# Substitutions in an antibody Fv against a Nudix hydrolase domain-containing protein

Target, a Nudix hydrolase domain-containing protein from the Patescibacteria group: MKSHFVCAIIWRISPETSEFEFLVVDYRSTNPKSGQVSELQTKFPGGMNRVPDEPVGVTLQREILEETYLACLPDSIEIWKREIGEHTKYGFLIGTQDCRGELRTEVLNDKGDELSPPRWVPAATLGRELFHGHQGVYLAACRELGIFD

Starting Fv, with each chain numbered sequentially: VH: DVQLQESGPSLVKPSQTLSLTCSVTGDIDILSYQSWIRKFPGNRLEYMGYVDYDGSTYYNPSLKSRISITRDTSKNQYYLDLNSVTTEDTATYYCANTRRGYWGQGTLVTVSA VL: DIVLTQSPATLSVTPGNSVSLSCRASQSVENSLHWYQQKSHESPRLLIKFLRVRVSGIPSRFSGSGSGTDFTLSINSVETEDFGMYFCQQSTFEGFTFGGGTKLEIK

In silico complex, binder last:
Amino acid sequence: MKSHFVCAIIWRISPETSEFEFLVVDYRSTNPKSGQVSELQTKFPGGMNRVPDEPVGVTLQREILEETYLACLPDSIEIWKREIGEHTKYGFLIGTQDCRGELRTEVLNDKGDELSPPRWVPAATLGRELFHGHQGVYLAACRELGIFD
Amino acid sequence: DVQLQESGPSLVKPSQTLSLTCSVTGDIDILSYQSWIRKFPGNRLEYMGYVDYDGSTYYNPSLKSRISITRDTSKNQYYLDLNSVTTEDTATYYCANTRRGYWGQGTLVTVSA
Amino acid sequence: DIVLTQSPATLSVTPGNSVSLSCRASQSVENSLHWYQQKSHESPRLLIKFLRVRVSGIPSRFSGSGSGTDFTLSINSVETEDFGMYFCQQSTFEGFTFGGGTKLEIK
């Protein structure tokens, strides 16, 4: 059964520092059977398709809206792709010039899973705290923006 | 790599429809769009419009009544139709993915009686 | 529509000298300002995207700067291969527009 995961690397040039910044969320999951709570993980916004035939762009817009409250145009750059059997993971780069709305300020809770309000982090230093599973797409985003040239 | 190539007539009579094809080969982003741009004599560039990955379109308001951009995803081809042309539509026409900076070679179309 | 005004219309330079090309927008384009080079009989070539991000393969003598409505393309130590037209381009919700161009020619 075909499935896909998307993550959104939402970027800006900081109005205060003129440095590139990426938008991240902090995530903590709870195992529904054991009750064990994961370590807090800093991640890019994203998620899975909800139905097998969901278009990738629909998944992308929905996950950004739900996790950040931003409404972004489906006008993004695919910077990362990984195929694992019938599952495909995508990373998309999106500038704030293509987004509208105010960032979420409240914590979201869903079945014991906790998602902190989104926050801007300097892109050049984010790798130190970023969830290891997002390191590949993070480096791809930095390359696309010329950050570590 | 991605390659783009324009094809179509080099001469069109006034009041006719200008029809061009853009053929795309290579590894295309799944959420990509394809644009049409033209360069007039005198080196002025005009962005004409695009068709998105889901078939949505954007058209320059100055052309909105005359332009149609469509696609055939099975052939990886993109089409420009510009109705009711005049000599002022004489230009070099490019297909492009401007987000990635991929451009075709351009095709000169002359509108002349 | 957002109007992009480029100046000067023509800029003559001796190779080895540095130049700055100006682009002004009629309203803010935020980070969506890009620079192209076009030589005679060639397609436009993207140099700089999103104000200051150099495209892969573009020499480091090219750089972009500015904010909001006022933008500059700088070329340090111009080389003879740099001749041609230079265009700024914006890509906001208002649509995509190009500036009128600056011709860079050898003095």

All structures and binding effects here are predictions from modelled interfaces, not measurements.

## Heavy-chain L31I and light-chain N31V

With heavy-chain L31I and light-chain N31V, the binder likely ranks far below the reference, the best design so far and here the starting Fv. Heavy-chain Leu31 in CDR-H1 lies against target Gly57 and Phe92, and light-chain Asn31 in CDR-L1 against target Trp11 and Ile13. The mutant cannot be placed reliably on the target. Both new side chains branch at the β-carbon, which may crowd these loops, but neither can be blamed individually.

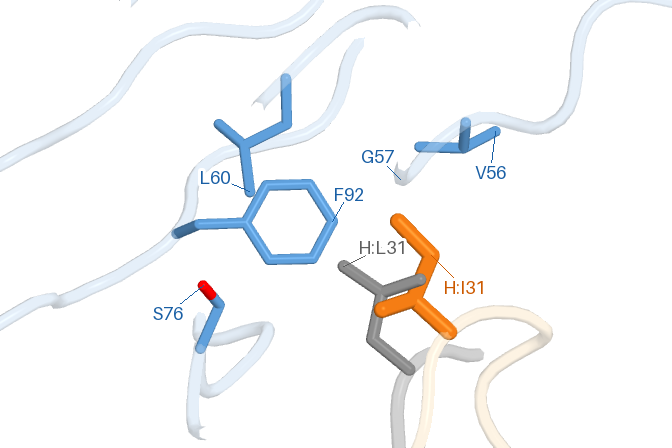
Heavy-chain L31I near target Gly57 and Phe92, with the old side chain gray, the new one orange and target residues blue. Each close-up shows one of several predicted models, with close polar atoms joined by dashes; only those that persist from model to model count as bonds in the text.

## Heavy-chain R100K and light-chain L51V

Predicted binding goes down with heavy-chain R100K and light-chain L51V. In CDR-H3, Lys100 keeps the arginine's hydrogen bond to the target Glu78 backbone and touches target Ile77, but loses the salt bridge to target Glu144. In CDR-L2, Val51 gives up the leucine's marginal contact with target Ile13. The lost salt bridge is a plausible cause, although the pairing leaves this unsettled.

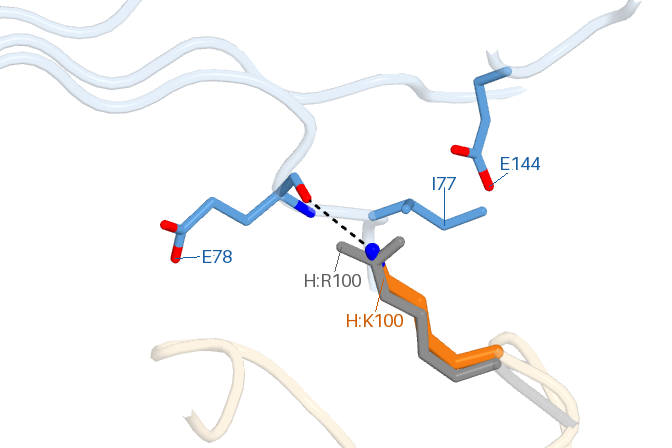
Heavy-chain R100K with target Ile77, Glu78 and Glu144.

## Heavy-chain I30L

Heavy-chain I30L leaves predicted affinity greatly diminished. Ile30 in CDR-H1 rests on target Val56, Tyr90 and Phe92 and makes a backbone hydrogen bond with target Glu78. With leucine, no dependable binding arrangement emerges. Since the two residues are isomers, this hydrophobic patch seems to select for shape as well as chemistry.

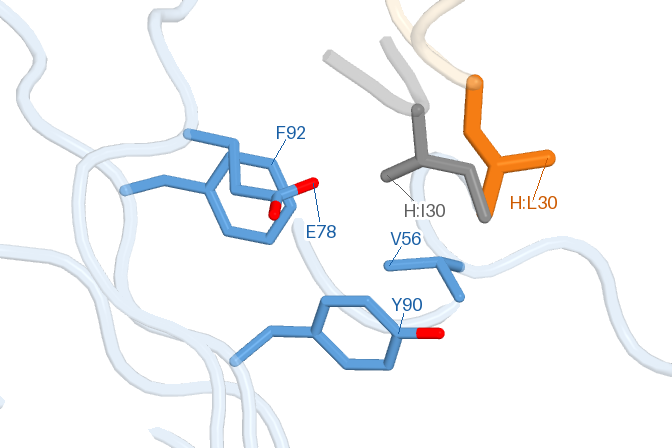
Heavy-chain I30L with target Val56, Glu78, Tyr90 and Phe92.

## Heavy-chain D52A

After heavy-chain D52A, the expected affinity for the target is much higher. Asp52 in CDR-H2 only grazes target Pro74, and alanine makes no lasting contact in this model. Elsewhere, heavy-chain Asp29 gains a hydrogen bond to the target Glu78 backbone. These small changes hardly explain so large a gain; the substitution may spare the cost of stripping water from a carboxylate that has no partner on the target. This mutant becomes the reference.

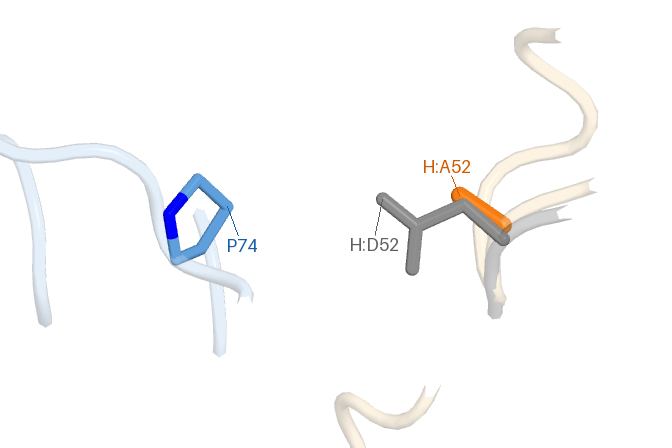
Heavy-chain D52A beside target Pro74.

## Heavy-chain R99K

Heavy-chain R99K does essentially nothing to predicted binding. Arg99 in CDR-H3 forms salt bridges with target Asp75 and Asp98, and lysine preserves both. It also touches target Ile77, while light-chain Phe50 loses contact with target Gln97. Either long, positive side chain appears to suit this acidic pair. The reference keeps its arginine.

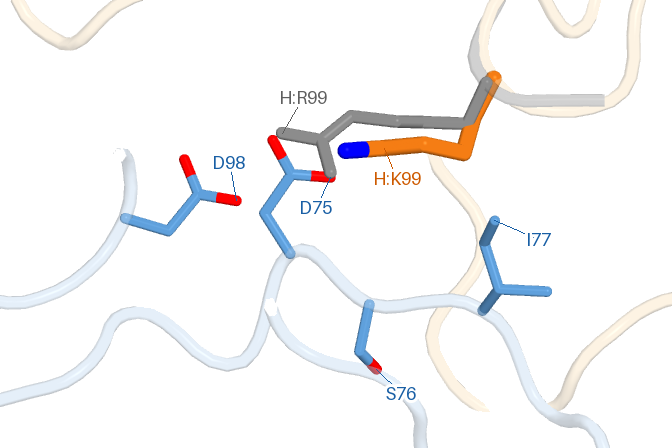
Heavy-chain R99K with target Asp75, Ile77 and Asp98.

## Heavy-chain R99N

The computed effect of heavy-chain R99N on binding is strongly unfavorable. Short, neutral asparagine hydrogen-bonds to the target Ser76 backbone but loses both salt bridges. Heavy-chain Arg100 picks up a salt bridge to target Glu144, evidently too little to compensate. Together with the lysine result, this suggests that position 99 needs a positive charge with enough reach.

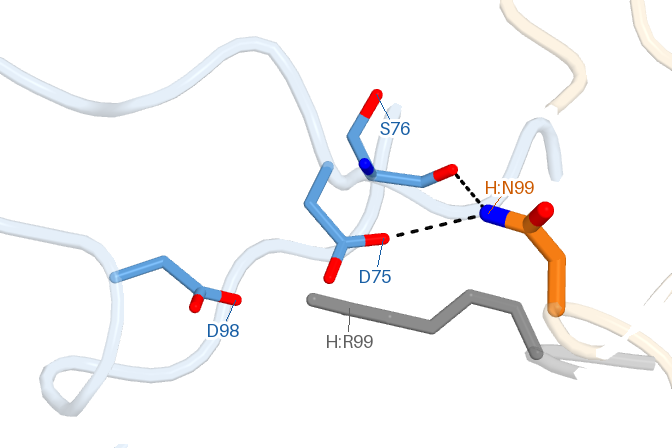
Heavy-chain R99N with target Asp75, Ser76 and Asp98.

## Heavy-chain S32V

With heavy-chain S32V, the binder likely falls far below the reference. Ser32 in CDR-H1 has no persistent target contact, whereas valine reaches target Phe92. Heavy-chain Ile30, Ala52 and Tyr53 also gain contacts, but heavy-chain Asp29 leaves target Glu78 and loses its hydrogen bond there. The bulkier residue may force the loop to sit differently, at a cost the added packing cannot repay.

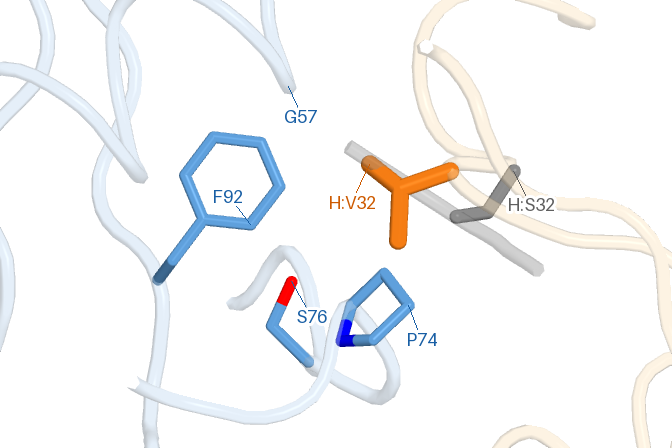
Heavy-chain S32V near target Ser76 and Phe92, with the old binder superimposed on the new pose.

## Heavy-chain Y33A

Modelled binding goes up with heavy-chain Y33A. Tyr33 in CDR-H1 leans on target Asp75; alanine keeps that contact and adds a backbone hydrogen bond. Nearby, heavy-chain Leu31 now reaches target Leu60 and makes two hydrogen bonds with target Ser76, one of them backbone to backbone. Removing the ring probably lets the loop settle closer. Y33A joins D52A in the reference.

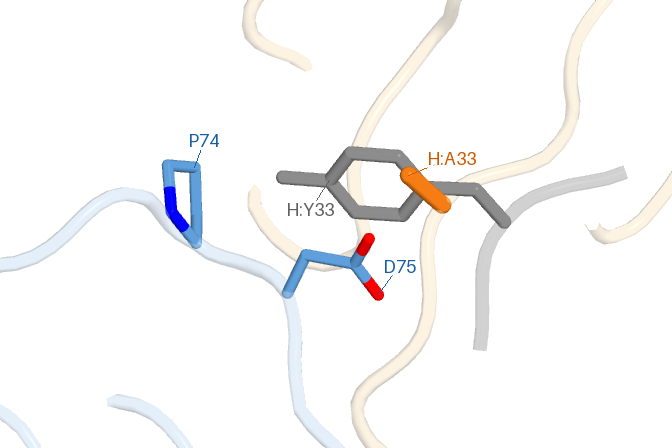
Heavy-chain Y33A with target Pro74 and Asp75.

## Light-chain R52Y and S91N

With light-chain R52Y and S91N, the predicted affinity of the reference is roughly retained. In CDR-L2, Tyr52 keeps the arginine's hydrogen bond to the target Ser18 backbone and adds packing against target Ile13 and Phe20. In CDR-L3, Asn91 trades the serine's faint contact with target Asp98 for one with target Gln97. Light-chain Phe50 also reaches target Leu145. The extra contacts bring no net benefit, and neither substitution is kept.

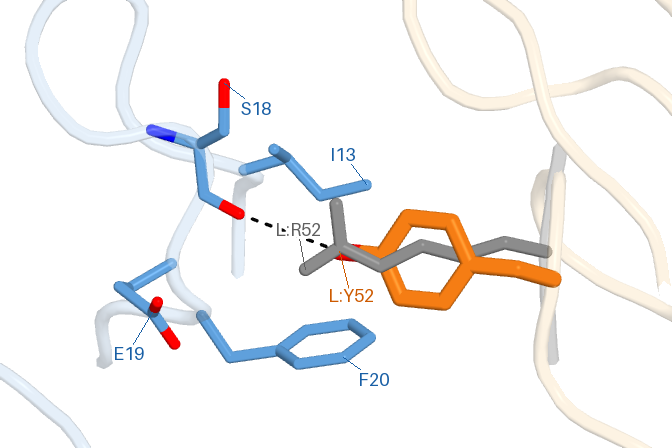
Light-chain R52Y with target Ile13, Ser18 and Phe20.

## Heavy-chain D54V

After heavy-chain D54V, predicted affinity is much lower. Aspartate and valine both touch target Pro74 from CDR-H2, and the losses appear in CDR-H1. Heavy-chain Ile30 leaves target Val56, while heavy-chain Leu31 loses target Leu60 and its backbone-to-backbone bond with target Ser76. Aspartate often stabilizes turns, so a β-branched replacement may distort CDR-H2 and disturb the neighboring loop.

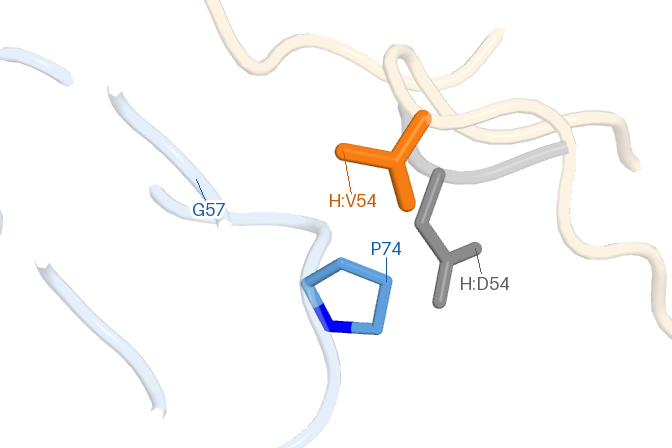
Heavy-chain D54V with target Gly57 and Pro74.

## Heavy-chain L31Y

Heavy-chain L31Y reduces predicted binding relative to the reference. Tyrosine keeps the leucine's contacts with target Val56, Ser76 and Phe92, but exchanges target Gly57 and Leu60 for Glu78. Heavy-chain Ile30 loses target Val56 and Tyr90, and heavy-chain Asp29 no longer packs against target Glu78. Small light-chain gains at target Ile13 and Gln97 do not offset this. The site seems to fit leucine's particular shape, consistent with the earlier double mutant containing isoleucine.

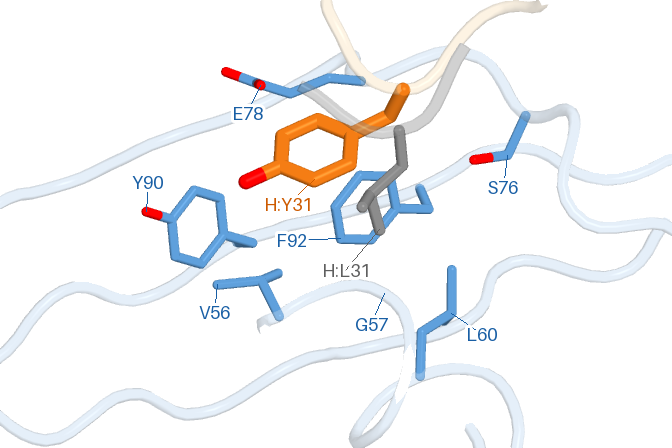
Heavy-chain L31Y with target Val56, Gly57, Leu60, Glu78 and Phe92.

## Heavy-chain D54T and R100Y

For heavy-chain D54T with R100Y, the prediction for binding is strongly unfavorable. Thr54 only brushes target Pro74. Tyr100 reproduces the arginine's contact with target Ile77 and its hydrogen bond to the target Glu78 backbone, but lacks its charge. Heavy-chain Ile30 loses target Tyr90 and Phe92, and heavy-chain Leu31 loses a hydrogen bond to target Ser76. The CDR-H1 losses recall D54V, another β-branched substitution, although Tyr100 may contribute too.

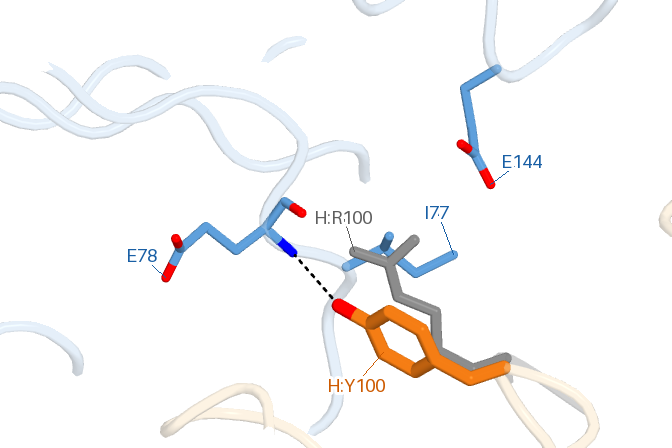
Heavy-chain R100Y with target Ile77, Glu78 and Glu144.

## Light-chain K49V

With light-chain K49V, the binder likely ranks well below the reference, by a large margin. Lys49 is a framework residue that forms a salt bridge with target Glu144. Valine is short and uncharged and makes no sustained contact. No other contacts change, which points to the salt bridge as an important anchor outside the CDRs.

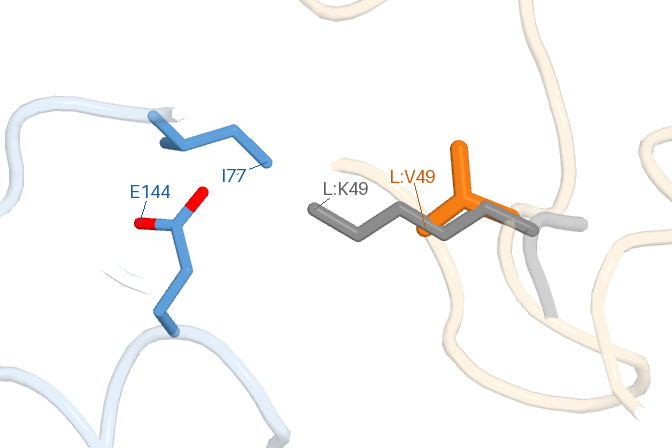
Light-chain K49V with target Ile77 and Glu144.

## Light-chain N31Q and S32G

Predicted binding rises with light-chain N31Q and S32G, both in CDR-L1. In the reference, Asn31 touches only target Ile13. The longer glutamine lies against target Trp11, Arg12, Ile13 and Gln97, and hydrogen-bonds to the Ile13 backbone, Thr96 and Gln97. Gly32 gives up most of the serine's contact with target Gln97. Light-chain Glu30 gains a hydrogen bond to target Thr96, and light-chain Phe93 a backbone-to-backbone bond with target Gln97.

Glutamine may supply the reach and glycine the room, but their contributions cannot be separated. Both enter the reference.

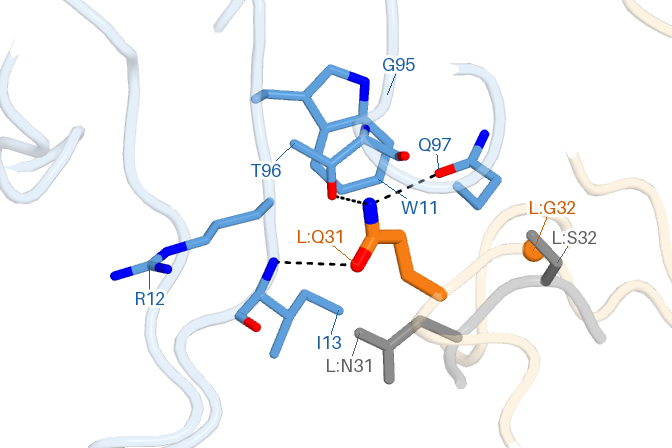
Light-chain N31Q and S32G with target Trp11, Arg12, Ile13, Thr96 and Gln97.

## Light-chain G32L

Light-chain G32L leaves expected affinity sharply diminished. Leucine presses against target Gln97, which glycine hardly touches. However, light-chain Glu30 loses its hydrogen bond to target Thr96 and its contact with Gln97, and light-chain Gln31 leaves target Trp11. New contacts at target Asp75, Ile77 and Glu144 do not compensate. A large side chain here probably pushes CDR-L1 away from the target, so Gly32 stays.

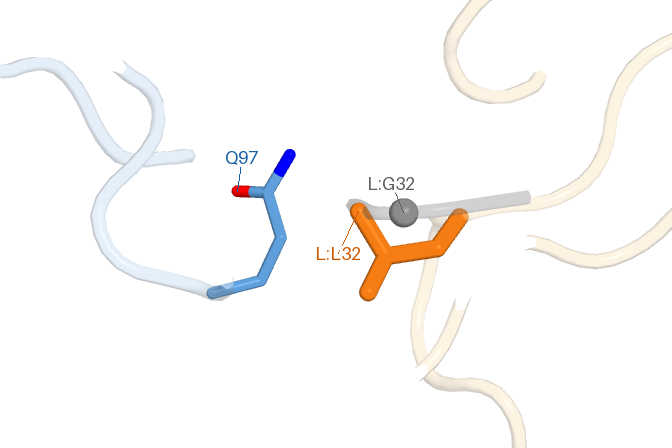
Light-chain G32L beside target Gln97.

## The resulting design

The best design carries heavy-chain Y33A and D52A and light-chain N31Q and S32G. It is predicted to bind far better than the starting Fv, and its interface is modelled with confidence.

Final Fv: VH: DVQLQESGPSLVKPSQTLSLTCSVTGDIDILSAQSWIRKFPGNRLEYMGYVAYDGSTYYNPSLKSRISITRDTSKNQYYLDLNSVTTEDTATYYCANTRRGYWGQGTLVTVSA VL: DIVLTQSPATLSVTPGNSVSLSCRASQSVEQGLHWYQQKSHESPRLLIKFLRVRVSGIPSRFSGSGSGTDFTLSINSVETEDFGMYFCQQSTFEGFTFGGGTKLEIK

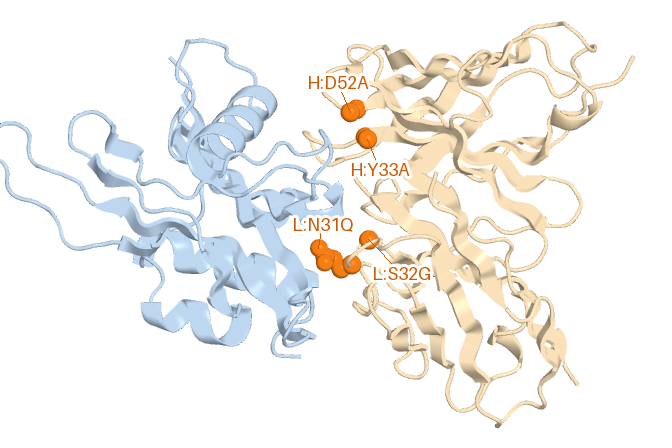
The final complex, with the target pale blue, the binder pale orange and side chains that differ from the start as orange spheres.

## What this target wants from a binder

The predictions favor closely fitted aliphatic residues on the target patch formed by Val56, Gly57, Leu60, Tyr90 and Phe92, specifically heavy-chain Ile30 and Leu31. They also favor long, positive side chains facing the target's acids: arginine or lysine at heavy-chain 99 for Asp75 and Asp98, and light-chain Lys49 for Glu144. Heavy-chain Arg100 also pairs with target Glu144 in the final model and seems worth keeping, although it is only ever replaced in double mutants.

Along target Pro74 to Ser76, the predictions favor alanine at heavy-chain 33 and 52, with aspartate retained at 54. Around target Trp11 to Ile13, Thr96 and Gln97, they favor the hydrogen-bonding reach of light-chain Gln31 together with Gly32. In the final model, light-chain Phe50, Val53 and Phe93 add hydrophobic packing, but their importance is untested.

The predictions argue against added bulk at position 32 of either chain, β-branched residues at heavy-chain 54, reshaping heavy-chain 30 or 31, and removing the charge at heavy-chain 99 or light-chain 49. A new contact appears to be worth little here if its neighbors lose theirs.